Editing a nanobody against a PepSY domain-containing protein

A leucine on one strand of the target, a PepSY domain-containing protein from a mine drainage metagenome, lay against the CDR3 loop of the starting nanobody. Nearby, a target loop offered an aspartate and a glutamate to CDR1 and CDR2. Every structure and binding outcome described here was computed, and none was measured.

Target: MRIRHIVIAISLVTLSTPLLARTFNCTNLDKAHWLPAGEMQNKLVQQGYQVISLNPDNTCYKAVLKTRNGQKFEGIYDPVEGHPLRRQSM

Starting binder: QVQLVESGGGLVQPGGSLRLSCAASGSTFRIVRMGWYRQAPGKQRELVAHIYSSGTLVYADSVKGRFTISRDNAKNTVYLQMNSLKPEDTAVYYCNELVLFEGEDGDGDVEAYDSWGQGTQVTVSS

Predicted structure:
Amino acid sequence: MRIRHIVIAISLVTLSTPLLARTFNCTNLDKAHWLPAGEMQNKLVQQGYQVISLNPDNTCYKAVLKTRNGQKFEGIYDPVEGHPLRRQSM
Amino acid sequence: QVQLVESGGGLVQPGGSLRLSCAASGSTFRIVRMGWYRQAPGKQRELVAHIYSSGTLVYADSVKGRFTISRDNAKNTVYLQMNSLKPEDTAVYYCNELVLFEGEDGDGDVEAYDSWGQGTQVTVSS
């Protein structure tokens, strides 16, 4: 079951606000519980991305990624298991 | 559309046990994690435990060794077994589900959304 339009409508409500004010809270766990940056990078490479940058940002990993087609993305990732919370084309 | 219903809260003496349940209805194939948060009066909501679709378990340090999260995939239900309860565990406990959605433009955009239950009160008092 796919809920495309409902999700887009909810996102449009949040997208109409200043994007610089949006702060993600990925985890309450300290950095000892995070995937090491190398493992996080390997996970992204296995998904088919070139990792341009990967840095801690508050309670998250923030990444700049590039596909084989040259499209760049900015992503916010849960640092404990490495799943995306947001990935948006630049 | 996902709906989350918690149950199993109540009043218990220190050292006691409770088991919380959270049944998910209308779940999608894109669920990446489920879990429990809690909020005591006048405090911020805090993570208690997550269970990821991969099977990875995560616990807050304050509950590690006392609480156990588990999942019954056949029933779309997540559980929190709470043992050795203390007065500081008193809070409203909320079930949470994180779902990933992809944008329709097909350019690889992704956004995660939380769904929350109504909460169930846990009170640990002598």
């Amino acid at each position: 079951m796919r809920i495309r339009h409902i999700v887009i409508a909810i996102s449009l409500v949040t997208l109409s606000t200043p994007l610089l004010a949006r702060t993600f809270n990925c985890t309450n766990l300290d950095k000892a519980h995070w995937l090491p940056a190398g493992e996080m990078q390997n996970k992204l490479v296995q998904q088919g991305y070139q990792v341009i940058s990967l840095n801690p940002d508050n309670t998250c990993y923030k990444a700049v990624l590039k596909t084989r087609n040259g499209q760049k993305f900015e992503g916010i990732y849960d640092p404990v298991e490495g799943h995306p919370l947001r990935r948006q084309s630049m | 559309q996902v709906q989350l219903v918690e149950s199993g809260g109540g009043l218990v003496q220190p050292g006691g046990s409770l088991r919380l349940s959270c049944a998910a209805s209308g779940s999608t194939f894109r669920i990446v994690r489920m879990g429990w948060y809690r909020q005591a009066p006048g405090k911020q909501r805090e993570l208690v435990a997550h269970i990821y679709s991969s099977g990875t378990l995560v616990y807050a340090d304050s509950v590690k060794g006392r609480f156990t999260i588990s999942r019954d995939n056949a029933k779309n239900t997540v559980y929190l077994q709470m043992n050795s309860l203390k007065p500081e565990d008193t809070a409203v406990y909320y079930c949470n589900e994180l779902v990933l959605f992809e944008g329709e433009d097909g350019d690889g955009d992704v956004e995660a959304y939380d769904s929350w239950g109504q909460g169930t009160q846990v009170t640990v008092s002598s």

Residues are numbered sequentially along each chain, without an antibody numbering scheme. All edits were made in the binder.

Design 1. Leucine went in place of Val110 and phenylalanine in place of Ala112, both in CDR3. Val110 had rested on the target's Pro84 and Arg87, and Ala112 on its Leu85, each also making a backbone hydrogen bond to that strand. What the pair did, basically, was reduce predicted binding. No reliable pose emerged; perhaps the added bulk did not fit in this setting.

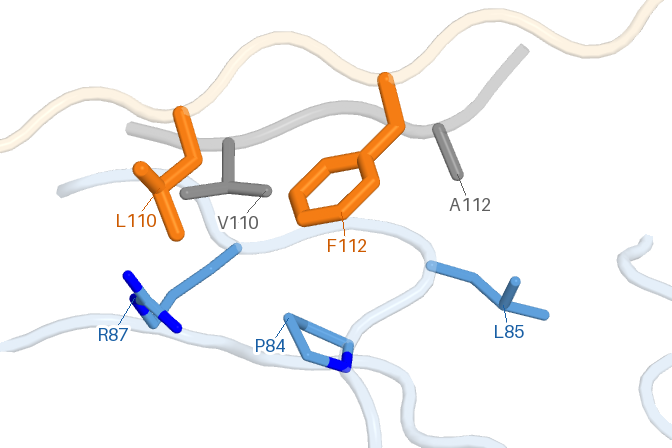
Leu110 and Phe112 overlaid on the earlier pose near the target's Pro84, Leu85 and Arg87, with old side chains gray, new ones orange and target residues blue. Here and below, any dashes link polar atoms that lie close in one sampled model; the text goes by what most predictions agree on, which may be fewer bonds.

Design 2. Isoleucine went in place of Ser53, a CDR2 residue without a steady contact, and phenylalanine in place of Ala112, which lay on the target's Leu85. Under these edits, predicted affinity went down. The pose was again uncertain, and suspicion fell on the shared phenylalanine, though it had not been tested alone.

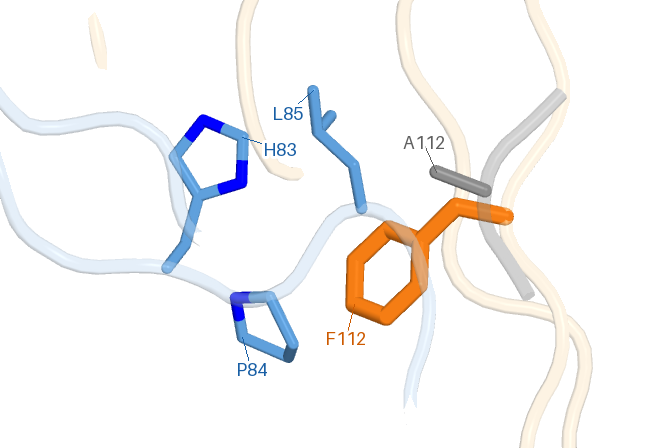
Phe112 overlaid on the earlier pose near the target's His83, Pro84 and Leu85.

Design 3. Leucine at 110 and phenylalanine at 112 returned, with tyrosine in place of Arg33 in CDR1 and valine in place of Leu100 in CDR3. Arg33 had formed a salt bridge with the target's Asp78, and Leu100 had touched its Pro84. Within the binder, these changes greatly increased predicted affinity, and this became the running best.

The pose shifted. Phe112 lay against the target's Phe24, Cys26, Ile76, Leu85 and Arg86, a largely hydrophobic patch suited to an aromatic ring. Tyr33 hydrogen-bonded to the backbone of the target's Cys26, Val100 met its Leu85, and Leu110 added a contact with its Arg86. Since only positions 33 and 100 differed from design 1, one or both apparently let the larger CDR3 residues settle in.

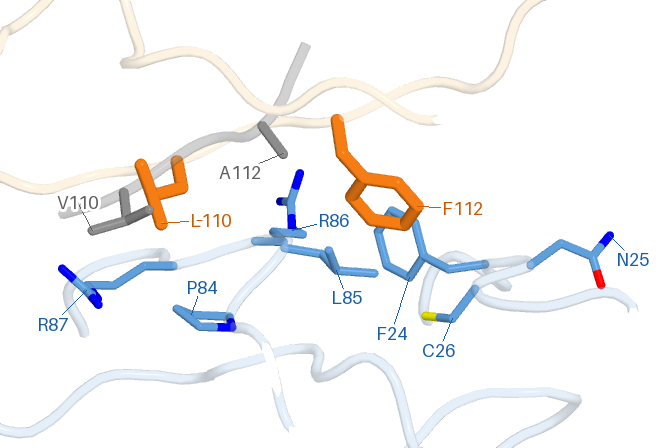
Leu110 and Phe112 with the target's Phe24, Cys26 and Pro84 through Arg87.

Design 4. Lysine went in place of Ser54, glutamate in place of Leu98, valine in place of Glu111 and asparagine in place of Phe112. Ser54 had hydrogen-bonded to the target's Glu81, Glu111 had grazed its Leu85 and Arg86, and Leu98 and Phe112 had covered its Cys26 and Leu85. What happened to predicted binding was that it fell sharply. The complex could not be modelled with confidence, plausibly because polar groups now faced the hydrophobic patch.

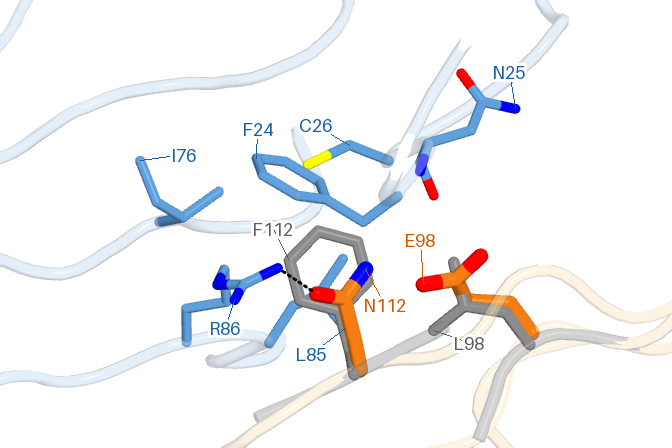
Asn112 and Glu98 near the target's Phe24, Cys26, Ile76 and Leu85.

Design 5. CDR2 received valine in place of His50, arginine in place of Tyr52, lysine in place of Ser54 and tyrosine in place of Thr56. His50 had touched the target's Leu29, Tyr52 its Asp78, Val80, Glu81 and His83, and the other two had hydrogen-bonded to its Glu81. This binder was expected to bind far less avidly than the running best. It had no dependable pose. Positive charge near an acidic loop evidently did not offset the changes, which removed an aromatic ring and two small hydrogen-bonding side chains.

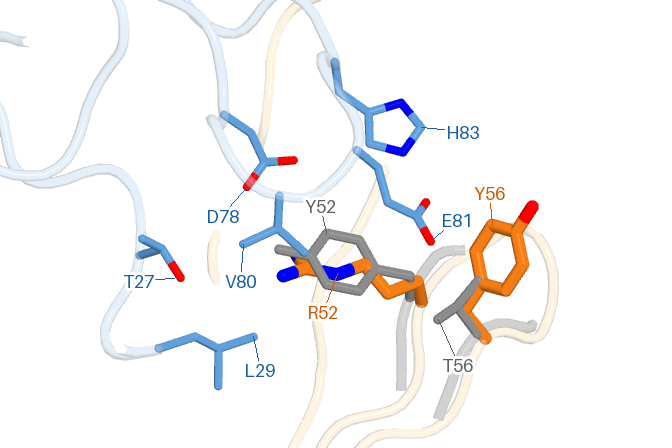
Arg52 and Tyr56 overlaid on the earlier pose near the target's Asp78, Val80, Glu81 and His83.

Design 6. Isoleucine went in place of both His50, which touched the target's Leu29, and Ser53, which brushed its His83. The two isoleucines gave a better binder by prediction, and both were carried forward. Their contacts stayed much the same, while Tyr52 lost its hydrogen bond to the target's Asp78. A nonpolar partner may have suited Leu29 better than histidine did, but neither edit was tested alone.

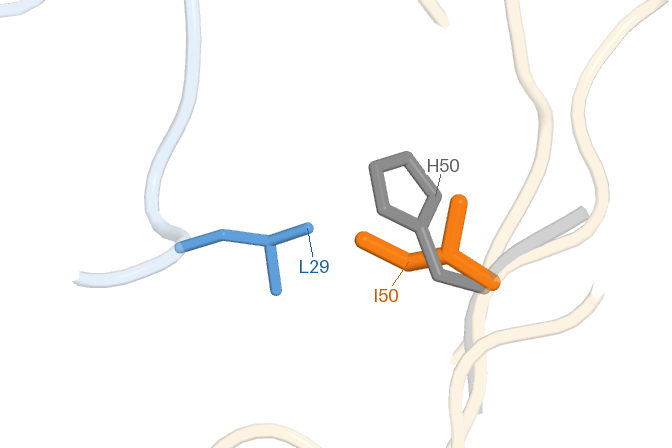
Ile50 beside the target's Leu29.

Design 7. Arginine went in place of Tyr33, leucine in place of Val58, glutamate in place of Leu110 and alanine in place of Phe112. The old residues had met, respectively, the target's Cys26 backbone, Leu29, strand around Arg86 and hydrophobic patch. What these edits did, basically, was cut predicted binding steeply.

Arg33 bonded to the backbone of the target's Asn25 and Cys26. Leu58 still touched its Leu29, but the binder's Leu47 and Ile50 no longer did. Glu110 kept only its backbone bond, forming no salt bridge with the nearby arginines, and Ala112 reached just the target's Phe24 and Leu85. The design gained hydrogen bonds, so lost packing was the likelier cause.

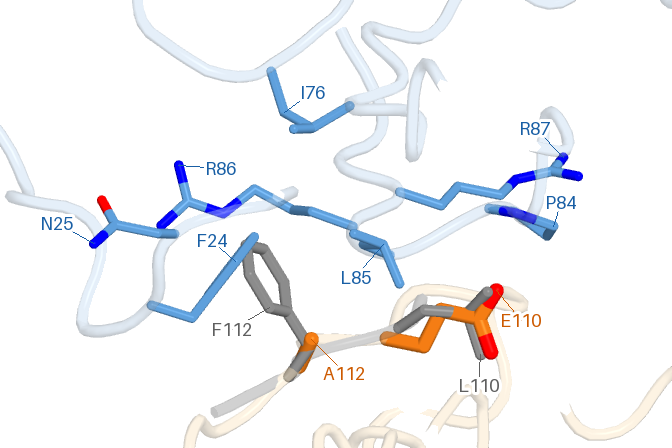
Ala112 and Glu110 with the target's Phe24, Ile76 and Pro84 through Arg87.

Design 8. Glutamate went in place of Asp109, a CDR3 residue that lay against the target's Arg87 and Gln88 and hydrogen-bonded to its Ser89. Under this edit, predicted affinity held about steady, and the aspartate stayed. The longer side chain only skimmed those residues, suggesting that the bonds to Ser89 contributed little.

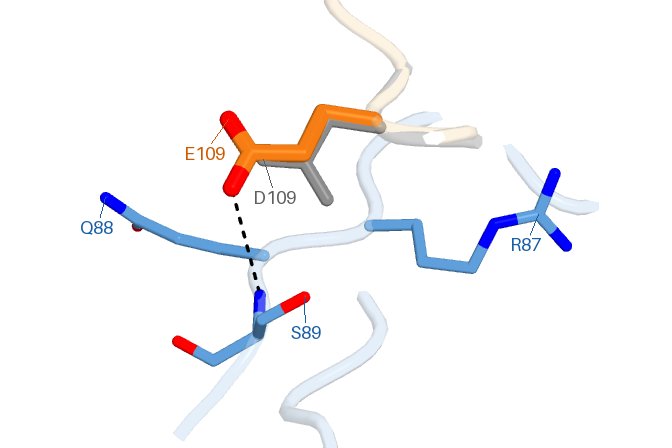
Glu109 beside the target's Arg87, Gln88 and Ser89.

Design 9. Glutamine went in place of Tyr52, which rested on the target's Val80 and Glu81, and serine in place of Gly108, a CDR3 residue that grazed its Arg87. Within the binder, these changes greatly decreased predicted affinity. No trustworthy pose resulted. Losing either the ring's broad surface or glycine's flexibility could have been responsible.

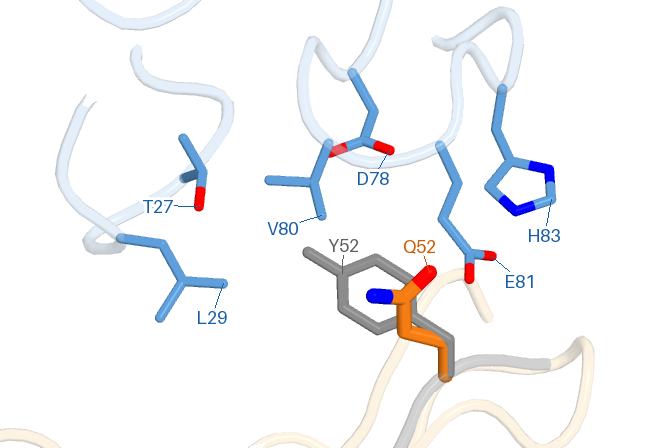
Gln52 overlaid on the earlier pose near the target's Asp78, Val80 and Glu81.

Design 10. Histidine went in place of Tyr52, arginine in place of Ile53, isoleucine in place of Leu98 and alanine in place of Gly108. The old residues had touched, in order, the target's Val80 and Glu81, His83 (lightly), Cys26 and Leu85, and Arg87 (lightly). What happened to computed binding was that it dropped a long way. With the pose unresolved and several contacts edited together, no single cause could be assigned.

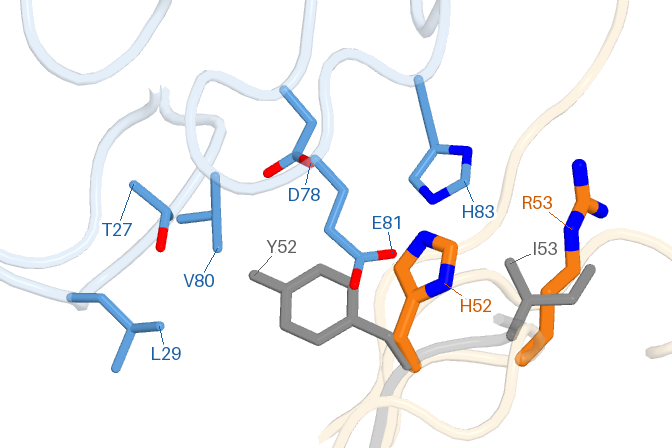
His52 and Arg53 overlaid on the earlier pose near the target's Val80, Glu81 and His83.

Design 11. Serine went in place of Asp114, a CDR3 residue with no steady target contact. This binder was expected to bind more avidly than the running best, and it took over that role. Ser114 made no steady contact either, so the contacts did not explain the gain. An effect on loop shape or overall charge was possible.

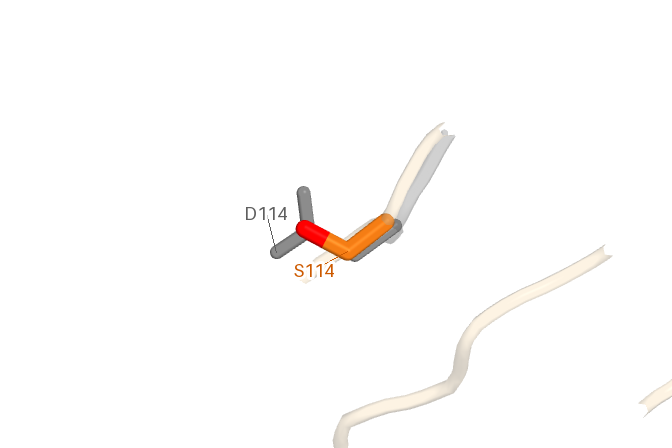
Ser114 in place of aspartate, with no target residue close enough to be drawn.

Design 12. Histidine went in place of Tyr52, the partner of the target's Val80 and Glu81, this time alone. The result was a much worse binder by prediction, with no convincing pose. This edit was thus enough for a large loss. The smaller, more polar ring probably could not reproduce tyrosine's packing.

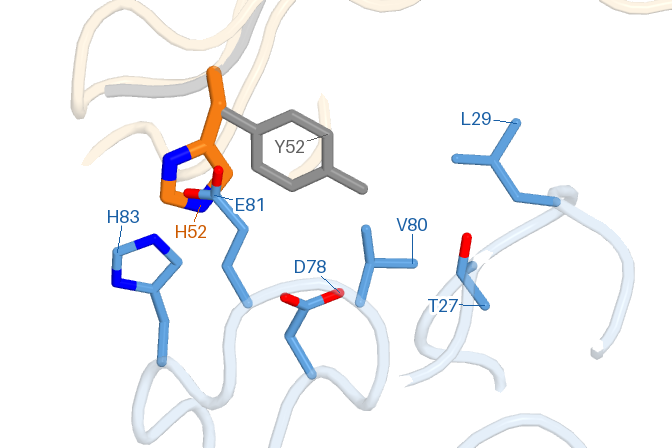
His52 overlaid on the earlier pose near the target's Asp78, Val80 and Glu81.

Design 13. Phenylalanine went in place of Val100, which sat against the target's Leu85. What this edit did, basically, was reduce predicted binding severely. The binder could not be placed reliably. Both side chains are hydrophobic, so the likely problem was too little room for a ring.

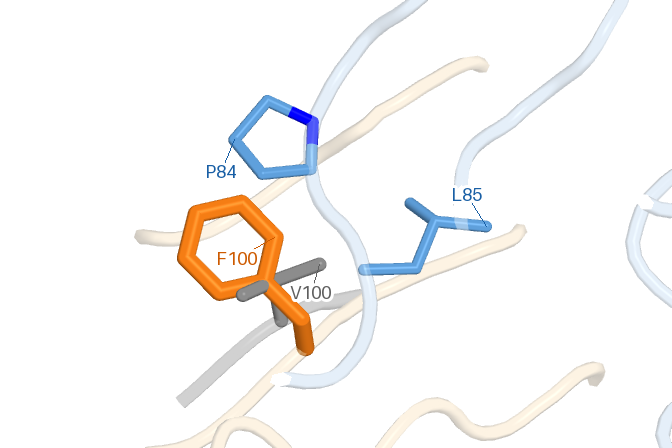
Phe100 overlaid on the earlier pose near the target's Pro84 and Leu85.

Design 14. Leucine went in place of Tyr33, which bonded to the target's Cys26 backbone, and alanine in place of Val100, which touched its Leu85. Under these edits, predicted affinity went far down, and the pose was indeterminate. Leucine has no side-chain hydrogen-bond donor and alanine fills less space; either loss may have mattered.

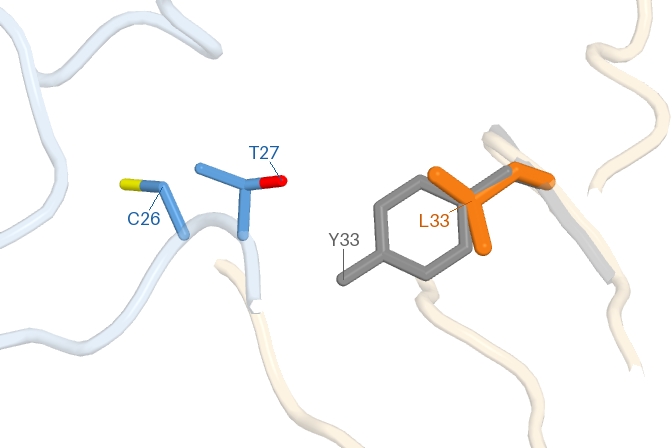
Leu33 overlaid on the earlier pose near the target's Cys26 and Thr27.

Design 15. Alanine went in place of Leu110, which lay along the target's Pro84, Arg86 and Arg87, and tryptophan in place of Phe112, which covered its hydrophobic patch. Within the binder, these changes markedly decreased predicted affinity. No firm pose was found. Alanine may have given up packing, or tryptophan may have overfilled the patch.

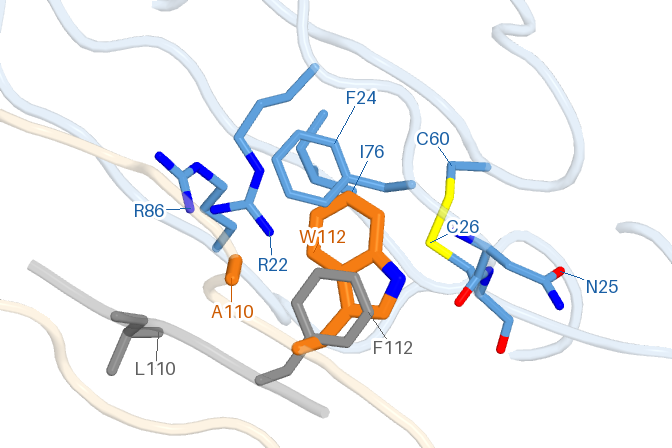
Trp112 and Ala110 overlaid on the earlier pose near the target's Phe24, Cys26, Ile76 and Arg86.

Design 16. Isoleucine went in place of Tyr52, glutamate in place of Asp107, leucine in place of Gly108 and tryptophan in place of Phe112. Tyr52 had touched the target's Val80 and Glu81, Asp107 nothing steadily, Gly108 its Arg87 faintly, and Phe112 its hydrophobic patch. What happened to predicted binding was that it fell heavily, leaving no credible pose. This fitted earlier losses involving positions 52, 108 and 112 without separating their effects.

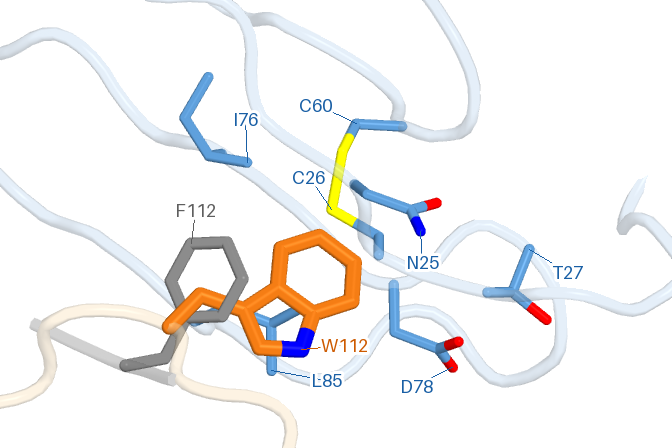
Trp112 overlaid on the earlier pose near the target's Cys26, Ile76 and Leu85.

Design 11 was the best overall, with a confidently modelled interface and far better predicted binding than the start. It carried the edits Tyr33, Ile50, Ile53, Val100, Leu110, Phe112 and Ser114.

Final binder: QVQLVESGGGLVQPGGSLRLSCAASGSTFRIVYMGWYRQAPGKQRELVAIIYISGTLVYADSVKGRFTISRDNAKNTVYLQMNSLKPEDTAVYYCNELVVFEGEDGDGDLEFYSSWGQGTQVTVSS

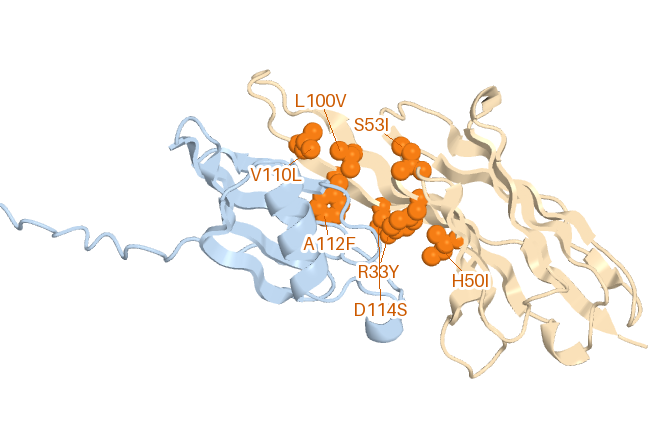
The final complex, with the target pale blue, the binder pale orange and side chains that differ from the start as orange spheres.

The predictions favored well-fitted hydrophobic coverage of the target's Phe24, Cys26, Ile76 and Leu85. In the binder, that meant phenylalanine at 112, leucine at 98 and a compact valine at 100, with leucine at 110 along the target's strand and tyrosine at 33 bonding to its Cys26 backbone. The edits among these succeeded as a group. In CDR2, the predictions favored tyrosine at 52 against the target's Val80 and Glu81, small hydroxyl side chains at 54 and 56 for its Glu81, and isoleucines at 50 and 53 by its Leu29 and His83. Binder position 109 accepted either acidic residue, and serine was preferred to aspartate at 114.

The clearest things to avoid were histidine at 52 and phenylalanine at 100, each predicted to be damaging alone. On the weaker evidence of combined edits, the predictions also disfavored polar residues facing the hydrophobic patch, tryptophan at 112, replacing Gly108, and trading packing for charge.